How do you bind a surface where charged and greasy side chains lie side by side? That is the problem posed by this KEOPS complex subunit from the TACK group of archaea. Its strands mix glutamates and arginines with isoleucines and leucines, so a partner must cover hydrocarbon without leaving buried charges unpaired.

Target sequence: MRIEAEITLTCDNEKEAEAISMAVSPDNLVTPKELIIETRIMDSNVITLIEYQGEKIATFISTMDDLLDCISTAERAISVINKSMHF

Our binder is an antibody Fv, starting as: VH: QVQLQQSGSEMARPGASVKLPCKASGDTINNFRLHWVKQRHGHGPEWIGNIITLSGSANYAEKFKNKVTLTVDRSSRTVYMHLSRLTSEDSAVYYCTRTDLFEKKSYWGQGTSLTVSS VL: DILMTQTPLSLPVSLGDQASISCRSSQNLEDDFGIIYLEWYLQRPGQSPKLLIYKVSNRASGVPDRFSGSGSGTDFTLKISRVEAEDLGIYYCFQDANTPPTFGGGTKLEIK

Structure prediction before any mutation:
Amino acid sequence: MRIEAEITLTCDNEKEAEAISMAVSPDNLVTPKELIIETRIMDSNVITLIEYQGEKIATFISTMDDLLDCISTAERAISVINKSMHF
Amino acid sequence: QVQLQQSGSEMARPGASVKLPCKASGDTINNFRLHWVKQRHGHGPEWIGNIITLSGSANYAEKFKNKVTLTVDRSSRTVYMHLSRLTSEDSAVYYCTRTDLFEKKSYWGQGTSLTVSS
Amino acid sequence: DILMTQTPLSLPVSLGDQASISCRSSQNLEDDFGIIYLEWYLQRPGQSPKLLIYKVSNRASGVPDRFSGSGSGTDFTLKISRVEAEDLGIYYCFQDANTPPTFGGGTKLEIK
């Protein structure tokens, strides 16, 4: 079974995009053996492409959930820092 | 730019084993599928198998399962294709290749010409 | 294994001609999601293969728009609208829908 996915996140600026891109880097993730993940920044967008070749759709779904959790955590950390600097 | 470096020529005798390198350079991406393709002179290419470089997980065509083993040395960014029990049927050009998901571009090594003869 | 049959085996042309190359698979290549993983490659003399078309009809990066692909089910076609000298070589179709992925036997595009 082959599954391809794209996740695009529009950020406020390139610094935020860079931080999120690092959070979803394959080097910082525990990725299943059947998955290839590539991430790029285009302007202020973080684009992640995923290719899965395996037999278990649950493996693909759990990886998507992990990626979204990493993105959410990175967004919250950036938001806290920005609020502190404005005050 | 991504480059896949292979040895140019290899010679071996029947019954021996050989280890063909494919060294990746030109980017910092550590996790990709690297495929191997055999092409005998005057014939179309044949897919041998692939390896995911981060995990070392390999898949093989049934035809090559008892002939080929793929390994990765992450420190040198080199994938090795091990060919065993060589015969004249193993004489071919062997390519390594990977695909870039974003640009929809394939990167190919220049090929290794393996000659198996007495 | 899926057999990929190309016709013709040799296609003599003059520069500027339109060329058409056919590929037939031994079984339907459409997956459960409606995607067809069929590719076309060009191998020029003494070179490694170069990707031209992916997913039936999408040109790879840097491939001129004189190359077009079409087809569905088991029948696929590569067209070259105006053959140039750099287009000469052997063309291969390739399926990556089923393991093992397989190439066609090739079509040699050559000068009359």
């Amino acid at each position: 079974m082959r599954i391809e996915a794209e996740i695009t996140l529009t950020c406020d600026n390139e610094k935020e995009a860079e931080a999120i891109s690092m959070a979803v880097s394959p080097d910082n993730l525990v990725t299943p053996k059947e998955l290839i993940i590539e991430t790029r920044i285009m302007d202020s967008n973080v684009i992640t492409l995923i290719e899965y070749q395996g037999e278990k759709i649950a493996t693909f779904i759990s990886t998507m959930d992990d990626l979204l959790d990493c993105i959410s955590t990175a967004e919250r950390a950036i938001s806290v820092i920005n609020k502190s600097m404005h005050f | 730019q991504v480059q896949l470096q292979q040895s140019g020529s290899e010679m071996a005798r029947p019954g021996a084993s050989v280890k063909l390198p494919c060294k990746a350079s030109g980017d910092t991406i550590n996790n990709f599928r690297l495929h191997w393709v055999k092409q005998r002179h005057g014939h179309g290419p044949e897919w041998i198998g692939n390896i995911i470089t981060l995990s070392g997980s390999a898949n093989y065509a049934e035809k090559f399962k008892n002939k080929v083993t793929l390994t990765v040395d992450r420190s040198s960014r080199t994938v090795y294709m091990h060919l065993s029990r060589l015969t004249s049927e193993d004489s071919a050009v062997y390519y390594c290749t990977r695909t870039d998901l974003f640009e929809k571009k394939s990167y190919w090594g220049q090929g290794t010409s393996l000659t198996v003869s007495s | 294994d899926i057999l990929m049959t190309q016709t013709p085996l040799s296609l003599p042309v003059s520069l500027g001609d339109q060329a058409s190359i056919s590929c037939r698979s031994s079984q339907n290549l459409e997956d459960d999601f409606g995607i067809i993983y069929l590719e076309w490659y060009l191998q020029r003399p003494g070179q490694s293969p170069k990707l031209l078309i992916y997913k039936v009809s999408n040109r790879a990066s840097g491939v001129p728009d004189r190359f077009s692909g079409s087809g569905s089910g088991t029948d696929f076609t590569l067209k070259i609208s105006r053959v140039e000298a750099e287009d000469l070589g052997i063309y291969y179709c390739f399926q990556d829908a089923n393991t093992p992925p397989t190439f066609g036997g090739g079509t040699k595009l050559e000068i009359k």

Binder residues are marked heavy or light, and numbering is sequential along each chain, not by an antibody scheme. All structures here are models, and all binding effects are computed from them, not measured. Each round edits the baseline, the best design so far.

Round 1 is heavy F32G + F102Y + E103L. Predicted engagement of the target by this variant wanes. In the baseline's CDR-H3, heavy Phe102 lies against target Glu38, Thr39, Arg40, Ile47 and Leu49, and heavy Glu103 forms a salt bridge with that arginine. Heavy Phe32, in CDR-H1, only grazes target Ile36. The variant cannot be placed reliably on the target. Losing a charge pair or burying a hydroxyl could be responsible, but the three swaps cannot be separated, and we keep none.

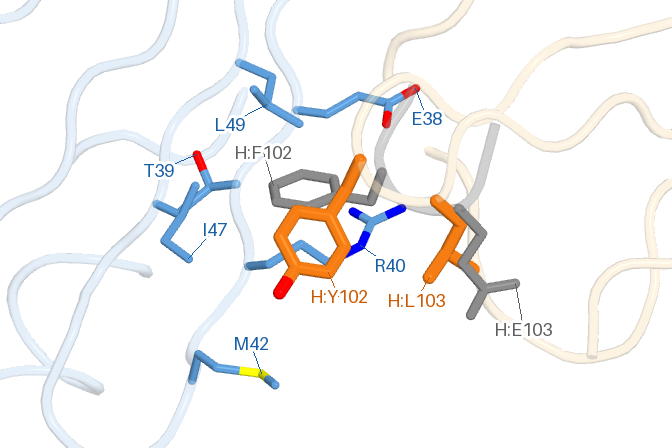
Heavy F102Y + E103L, with old side chains in gray, new ones in orange, and target residues including Arg40, Ile47 and Leu49 in blue. Dashes in these pictures mark polar contacts in a single prediction; the text counts only contacts that most of the models share.

Round 2 tests light I35T against the target: no predicted change in affinity. The swap makes this CDR-L1 side chain smaller and more polar, but neither residue holds a lasting contact with the target. The baseline stays.

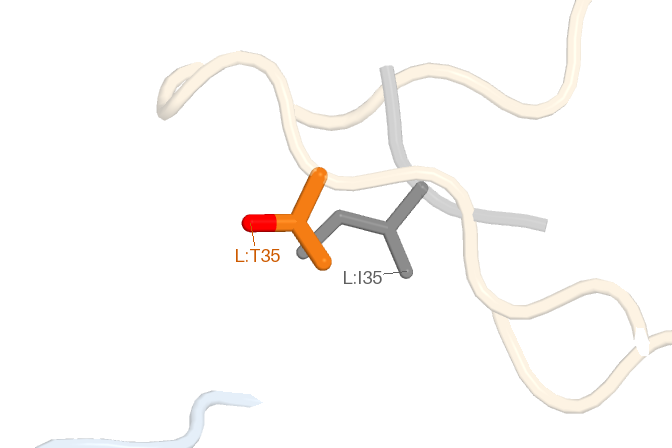
Light I35T, with no target residue near enough to draw.

Round 3 tries light P101S on the target: by prediction, a probable wash. Neither proline nor serine engages the target from this CDR-L3 position. Elsewhere, heavy Asn50 and Ser55 gain hydrogen bonds to target Gln53 and the Lys33 backbone, respectively, while heavy Arg33 leaves target Ile36. These shifts bring no evident net benefit, and the proline remains.

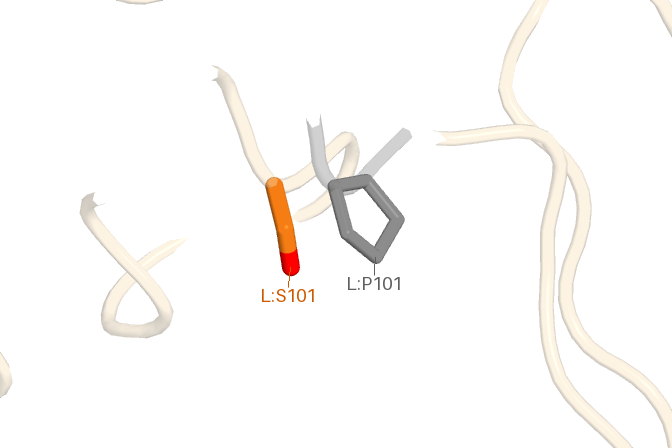
Light P101S, with no target residue in range.

In round 4, when you put heavy F102E into the binder, predicted affinity falls steeply. The phenyl ring covers target Ile47 and Leu49 and touches Glu38, whereas with glutamate no dependable bound arrangement emerges. A carboxylate probably pays twice here, by shedding water against hydrocarbon and by approaching another acid. This single swap shows that the position matters, so we retain phenylalanine.

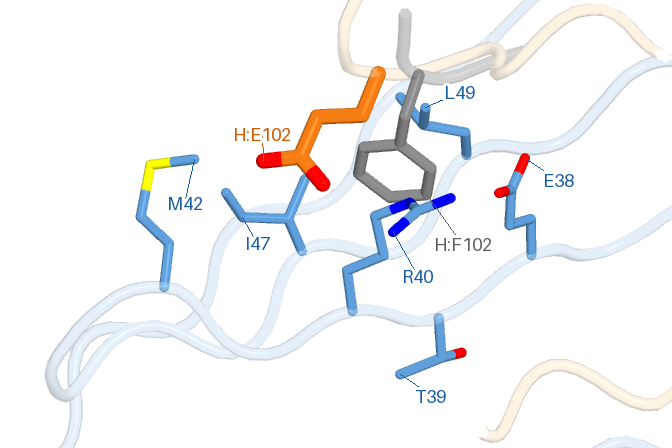
Heavy F102E beside target Glu38, Arg40, Met42, Ile47 and Leu49.

Round 5 combines heavy F32W + L101Y with light D31W. Note that this set is expected to weaken the complex. In CDR-H3, heavy Leu101 fits among target Glu38, Leu49 and Glu51, while heavy Phe32 and light Asp31 merely brush target Ile36 and Arg2, respectively. All three replacements are larger, so crowding is plausible, but the variant's position is too uncertain to tell. We discard it.

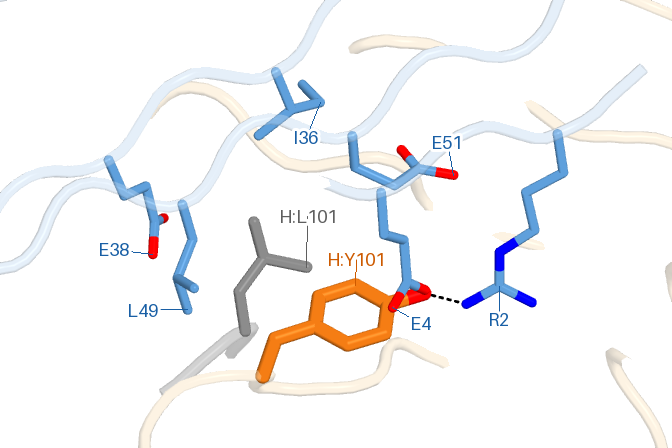
Heavy L101Y among target residues including Glu38, Leu49 and Glu51.

Applied to the baseline in round 6, heavy D100E + L101R is predicted to be binding-neutral. Heavy Glu100 keeps the aspartate's salt bridge to target Arg40 without its close approach to target Glu38. Heavy Arg101 pairs with that glutamate and still leans on target Leu49, illustrating how arginine offers both a charged tip and a hydrocarbon stem. Meanwhile, heavy Arg33 loses its contacts with the target's Glu34 backbone and Ile36, perhaps cancelling the benefit. Neither swap is kept.

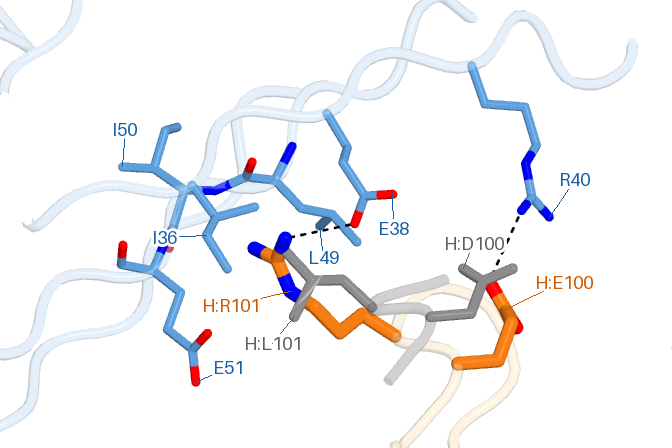
Heavy D100E + L101R near target Glu38, Arg40, Leu49 and Glu51.

Round 7 brings heavy L54G with light D31N + A97V. Modelled engagement of the target intensifies, and this becomes the baseline. In CDR-L1, light Asn31 hydrogen-bonds to the backbone of target Arg2, a residue the aspartate only skims. An amide can donate a hydrogen bond as well as accept one, which may suit exposed backbone better. Light Val97, in CDR-L3, just reaches target Met1 and Arg2, and heavy Gly54, in CDR-H2, gives up a marginal touch on target Pro26.

Neighbors adjust too: light Phe33 meets target Ile57, and light Tyr37 bonds to the target's Glu4 backbone. The credit belongs to the three swaps together.

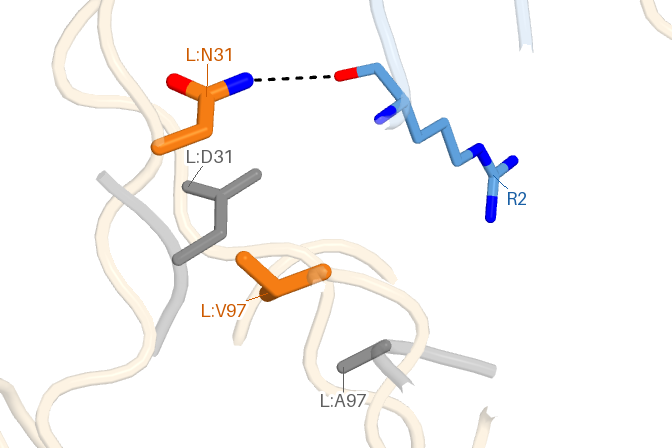
Light D31N + A97V beside target Arg2.

Round 8 sets heavy I29V against the target: no change in computed affinity. Trimming one carbon from this CDR-H1 residue neither makes nor breaks a stable target contact, and we leave the baseline alone.

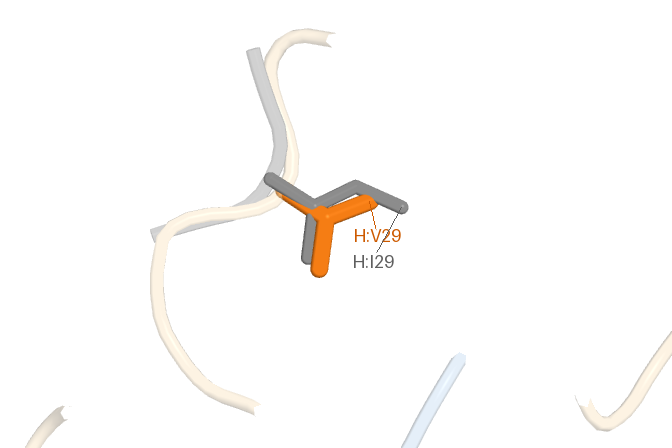
Heavy I29V, with no target residue close enough to show.

Round 9 tries heavy G56D on the target: a probable wash in the prediction. The swap adds a charge to CDR-H2, but aspartate, like glycine, finds no regular partner on the target. It is not carried forward.

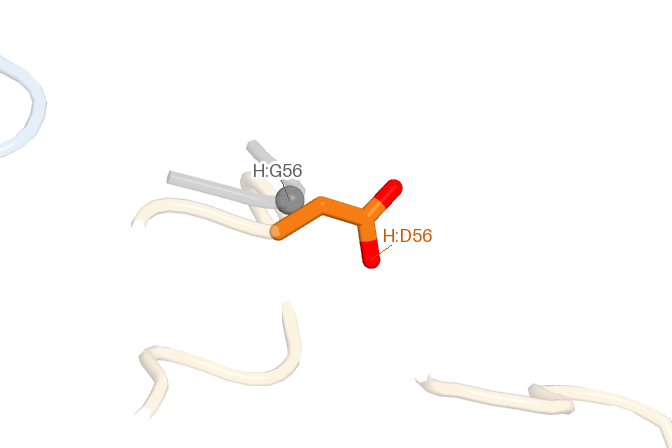
Heavy G56D, with no target residue within drawing distance.

In round 10, when you put light D32P + I35T into the binder, predicted affinity rises, and both swaps join the baseline. Where light Asp32 hardly reaches target Met1, proline rests against both Met1 and Ile57. Its nonpolar ring probably suits these greasy neighbors better, and may also stiffen CDR-L1. Light Thr35 shows no persistent contact here and is neutral alone in round 2. That points toward the proline, although it is not tested by itself.

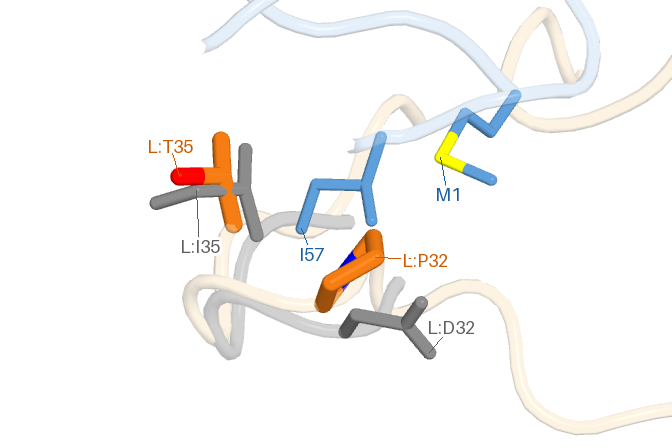
Light D32P + I35T with target Met1 and Ile57.

Round 11 combines heavy F32I + S57Y with light V97D, which is expected to leave the complex about unchanged. In CDR-H2, heavy Tyr57 extends the serine's contact with target Lys33 to Glu34, while heavy position 32 stays at the fringe of target Ile36. However, light Val97 by now shares a backbone-to-backbone hydrogen bond with target Arg2, and aspartate loses it. Gain and loss may offset each other, and the baseline stands.

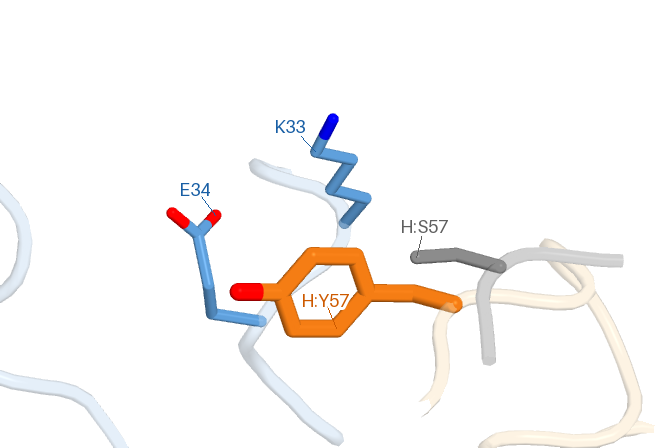
Heavy S57Y next to target Lys33 and Glu34.

Applied to the baseline in round 12, heavy N31M + R33S with light F33D strongly disfavors binding in the model. Heavy Asn31 is peripheral, but its CDR-H1 neighbor Arg33 forms a salt bridge with target Glu51, bonds to the Glu34 backbone and lies along Ile36 and Gln53. Light Phe33 nestles among target Ile3, Ile57 and Phe60. The variant yields no trustworthy complex and is dropped. Serine presumably cannot match arginine's reach or charge, and aspartate is ill suited to a hydrophobic cluster, but we cannot divide the blame.

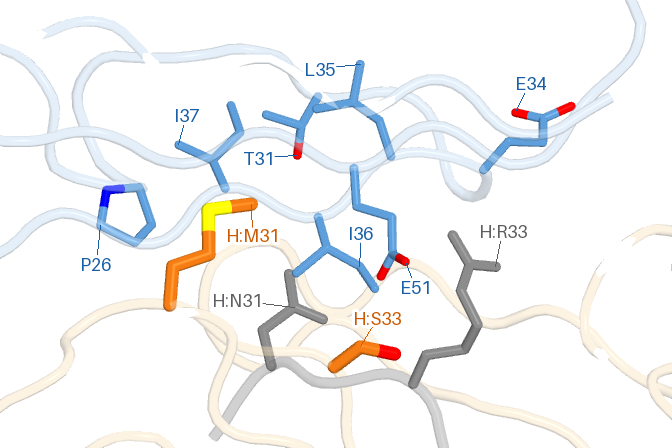
Heavy N31M + R33S near target residues including Glu34, Ile36 and Glu51.

Round 13 pairs heavy I29V with light N98Y. Predicted engagement of the target persists essentially unchanged. Heavy position 29 again has no target partner. In CDR-L3, light Tyr98 settles against target Met1, which the asparagine only brushes. The added contact brings no clear reward, and neither swap is adopted.

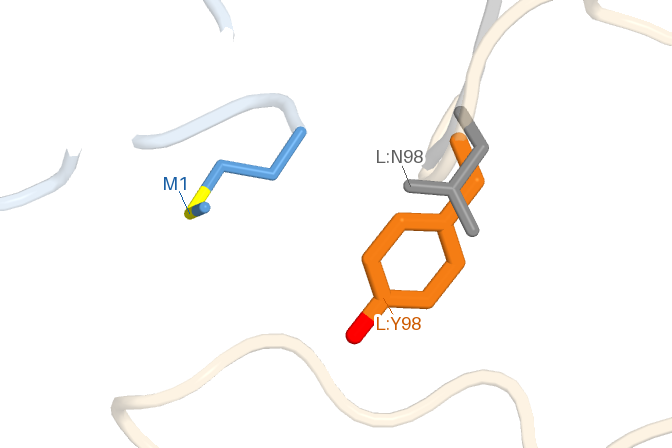
Light N98Y beside target Met1.

Round 14 tests light Y37R against the target: a predicted gain in affinity. In CDR-L1, the tyrosine lies against target Arg2 and Glu4 and bonds to the Glu4 backbone. Arginine keeps the Arg2 contact and forms a salt bridge with Glu4. There are costs, since light Arg37 and heavy Arg33 now both sit near the positive target Arg2, and heavy Leu101 slips off target Glu38 and Leu49. The new charge pair apparently outweighs them, perhaps helped by light Asp96 countering the charge of target Arg2. This is our new baseline.

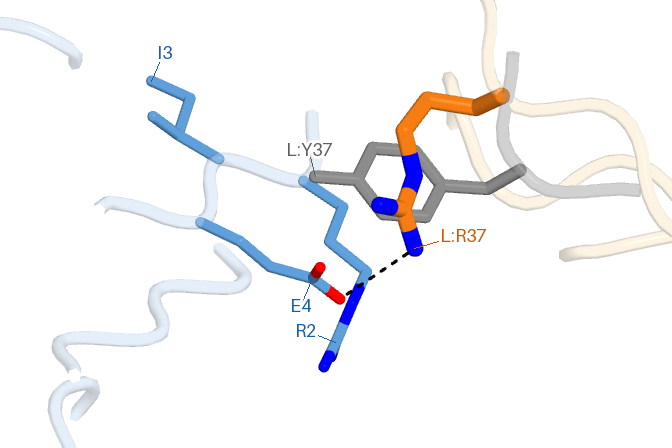
Light Y37R alongside target Arg2, Ile3 and Glu4.

Round 15 tries heavy N59F + L101Y with light N31Y on the target: probable impairment, predicted to be large. Heavy Phe59, in CDR-H2, makes fuller contact with target Gln53, but heavy Tyr101 trades the leucine's fit against target Glu4 and Glu51 for glancing touches. Light Tyr31 loses the hydrogen bond to the target's Arg2 backbone. Alongside it, light Pro32 releases target Met1 and Ile57, and light Phe33 releases target Ile3. The bulkier rings may keep the loops from seating, and we reject the set.

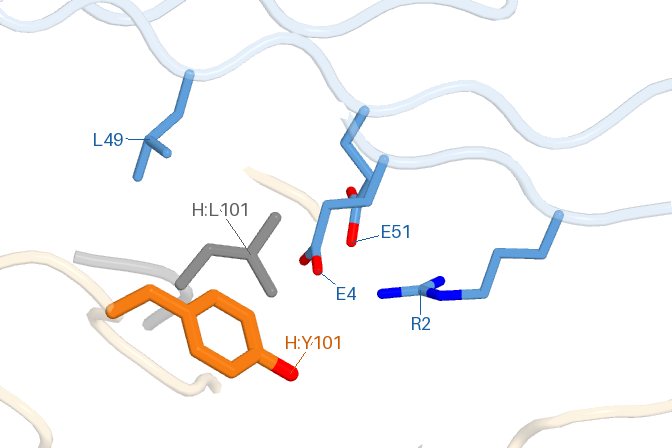
Heavy L101Y with target Arg2, Glu4, Leu49 and Glu51.

In round 16, when you put light N98Y + T99V into the binder, predicted affinity falls. Light Thr99, in CDR-L3, hydrogen-bonds to target Gln53. Valine has a similar shape and still touches that glutamine, but lacks the hydroxyl. Light Tyr98 this time holds no target contact. Since the tyrosine is tolerated in round 13, the lost bond is the likelier cause, though the baselines differ. We keep neither swap.

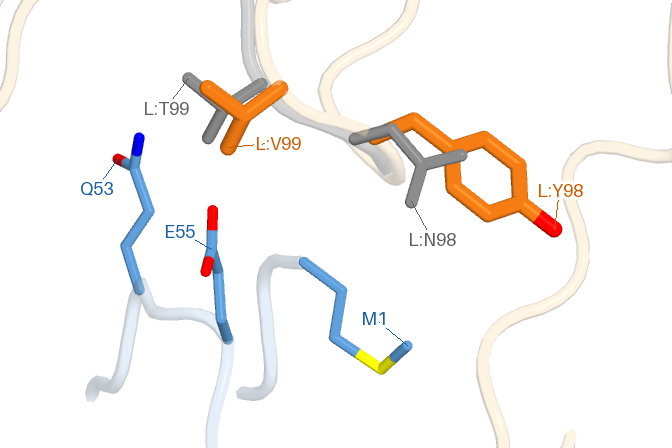
Light N98Y + T99V near target Met1, Gln53 and Glu55.

The best design is therefore the baseline from round 14, carrying heavy L54G and light D31N + D32P + I35T + Y37R + A97V. It is predicted to bind far better than the start, with moderate confidence in the modelled interface.

Final sequence: VH: QVQLQQSGSEMARPGASVKLPCKASGDTINNFRLHWVKQRHGHGPEWIGNIITGSGSANYAEKFKNKVTLTVDRSSRTVYMHLSRLTSEDSAVYYCTRTDLFEKKSYWGQGTSLTVSS VL: DILMTQTPLSLPVSLGDQASISCRSSQNLENPFGTIRLEWYLQRPGQSPKLLIYKVSNRASGVPDRFSGSGSGTDFTLKISRVEAEDLGIYYCFQDVNTPPTFGGGTKLEIK

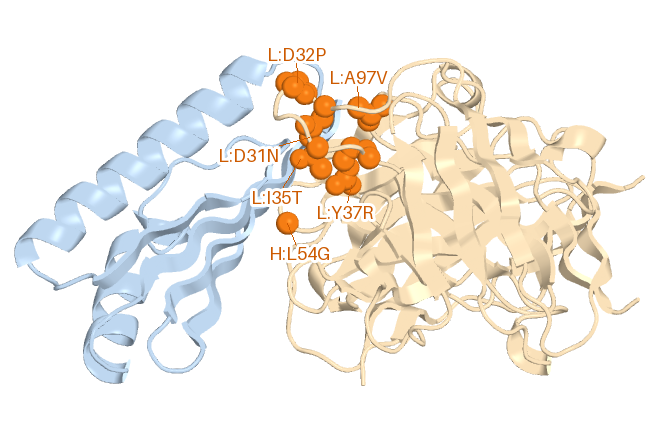
The whole final complex, with the target pale blue, the binder pale orange and side chains that differ from the start as orange spheres.

What does this target want? On the heavy chain, the predictions favor Phe102 over target Met42, Ile47 and Leu49, with acids at heavy 100 and 103 pairing with target Arg40. They also favor keeping heavy Arg33 opposite target Glu51. Heavy 101 accepts leucine, or arginine alongside heavy Glu100, whereas both sets containing tyrosine there fare worse.

On the light chain, they favor Pro32 and Phe33 against the hydrophobic patch of target Met1, Ile3, Ile57 and Phe60. Charges are matched nearby, light Arg37 and Lys55 with target Glu4, and light Asp96 with target Arg2. Hydrogen bonds complete the final model: light Asn31 and the Val97 main chain hold the target's Arg2 backbone, light Thr35 reaches its Phe87 backbone, and light Thr99 meets its Gln53.

The predictions argue against putting acids on either hydrophobic patch, adding several bulky rings at once, or removing polar groups that already have partners. Most of those warnings come from combined swaps, and only heavy F102E is isolated. Expect little from lone swaps at positions that do not reach the target.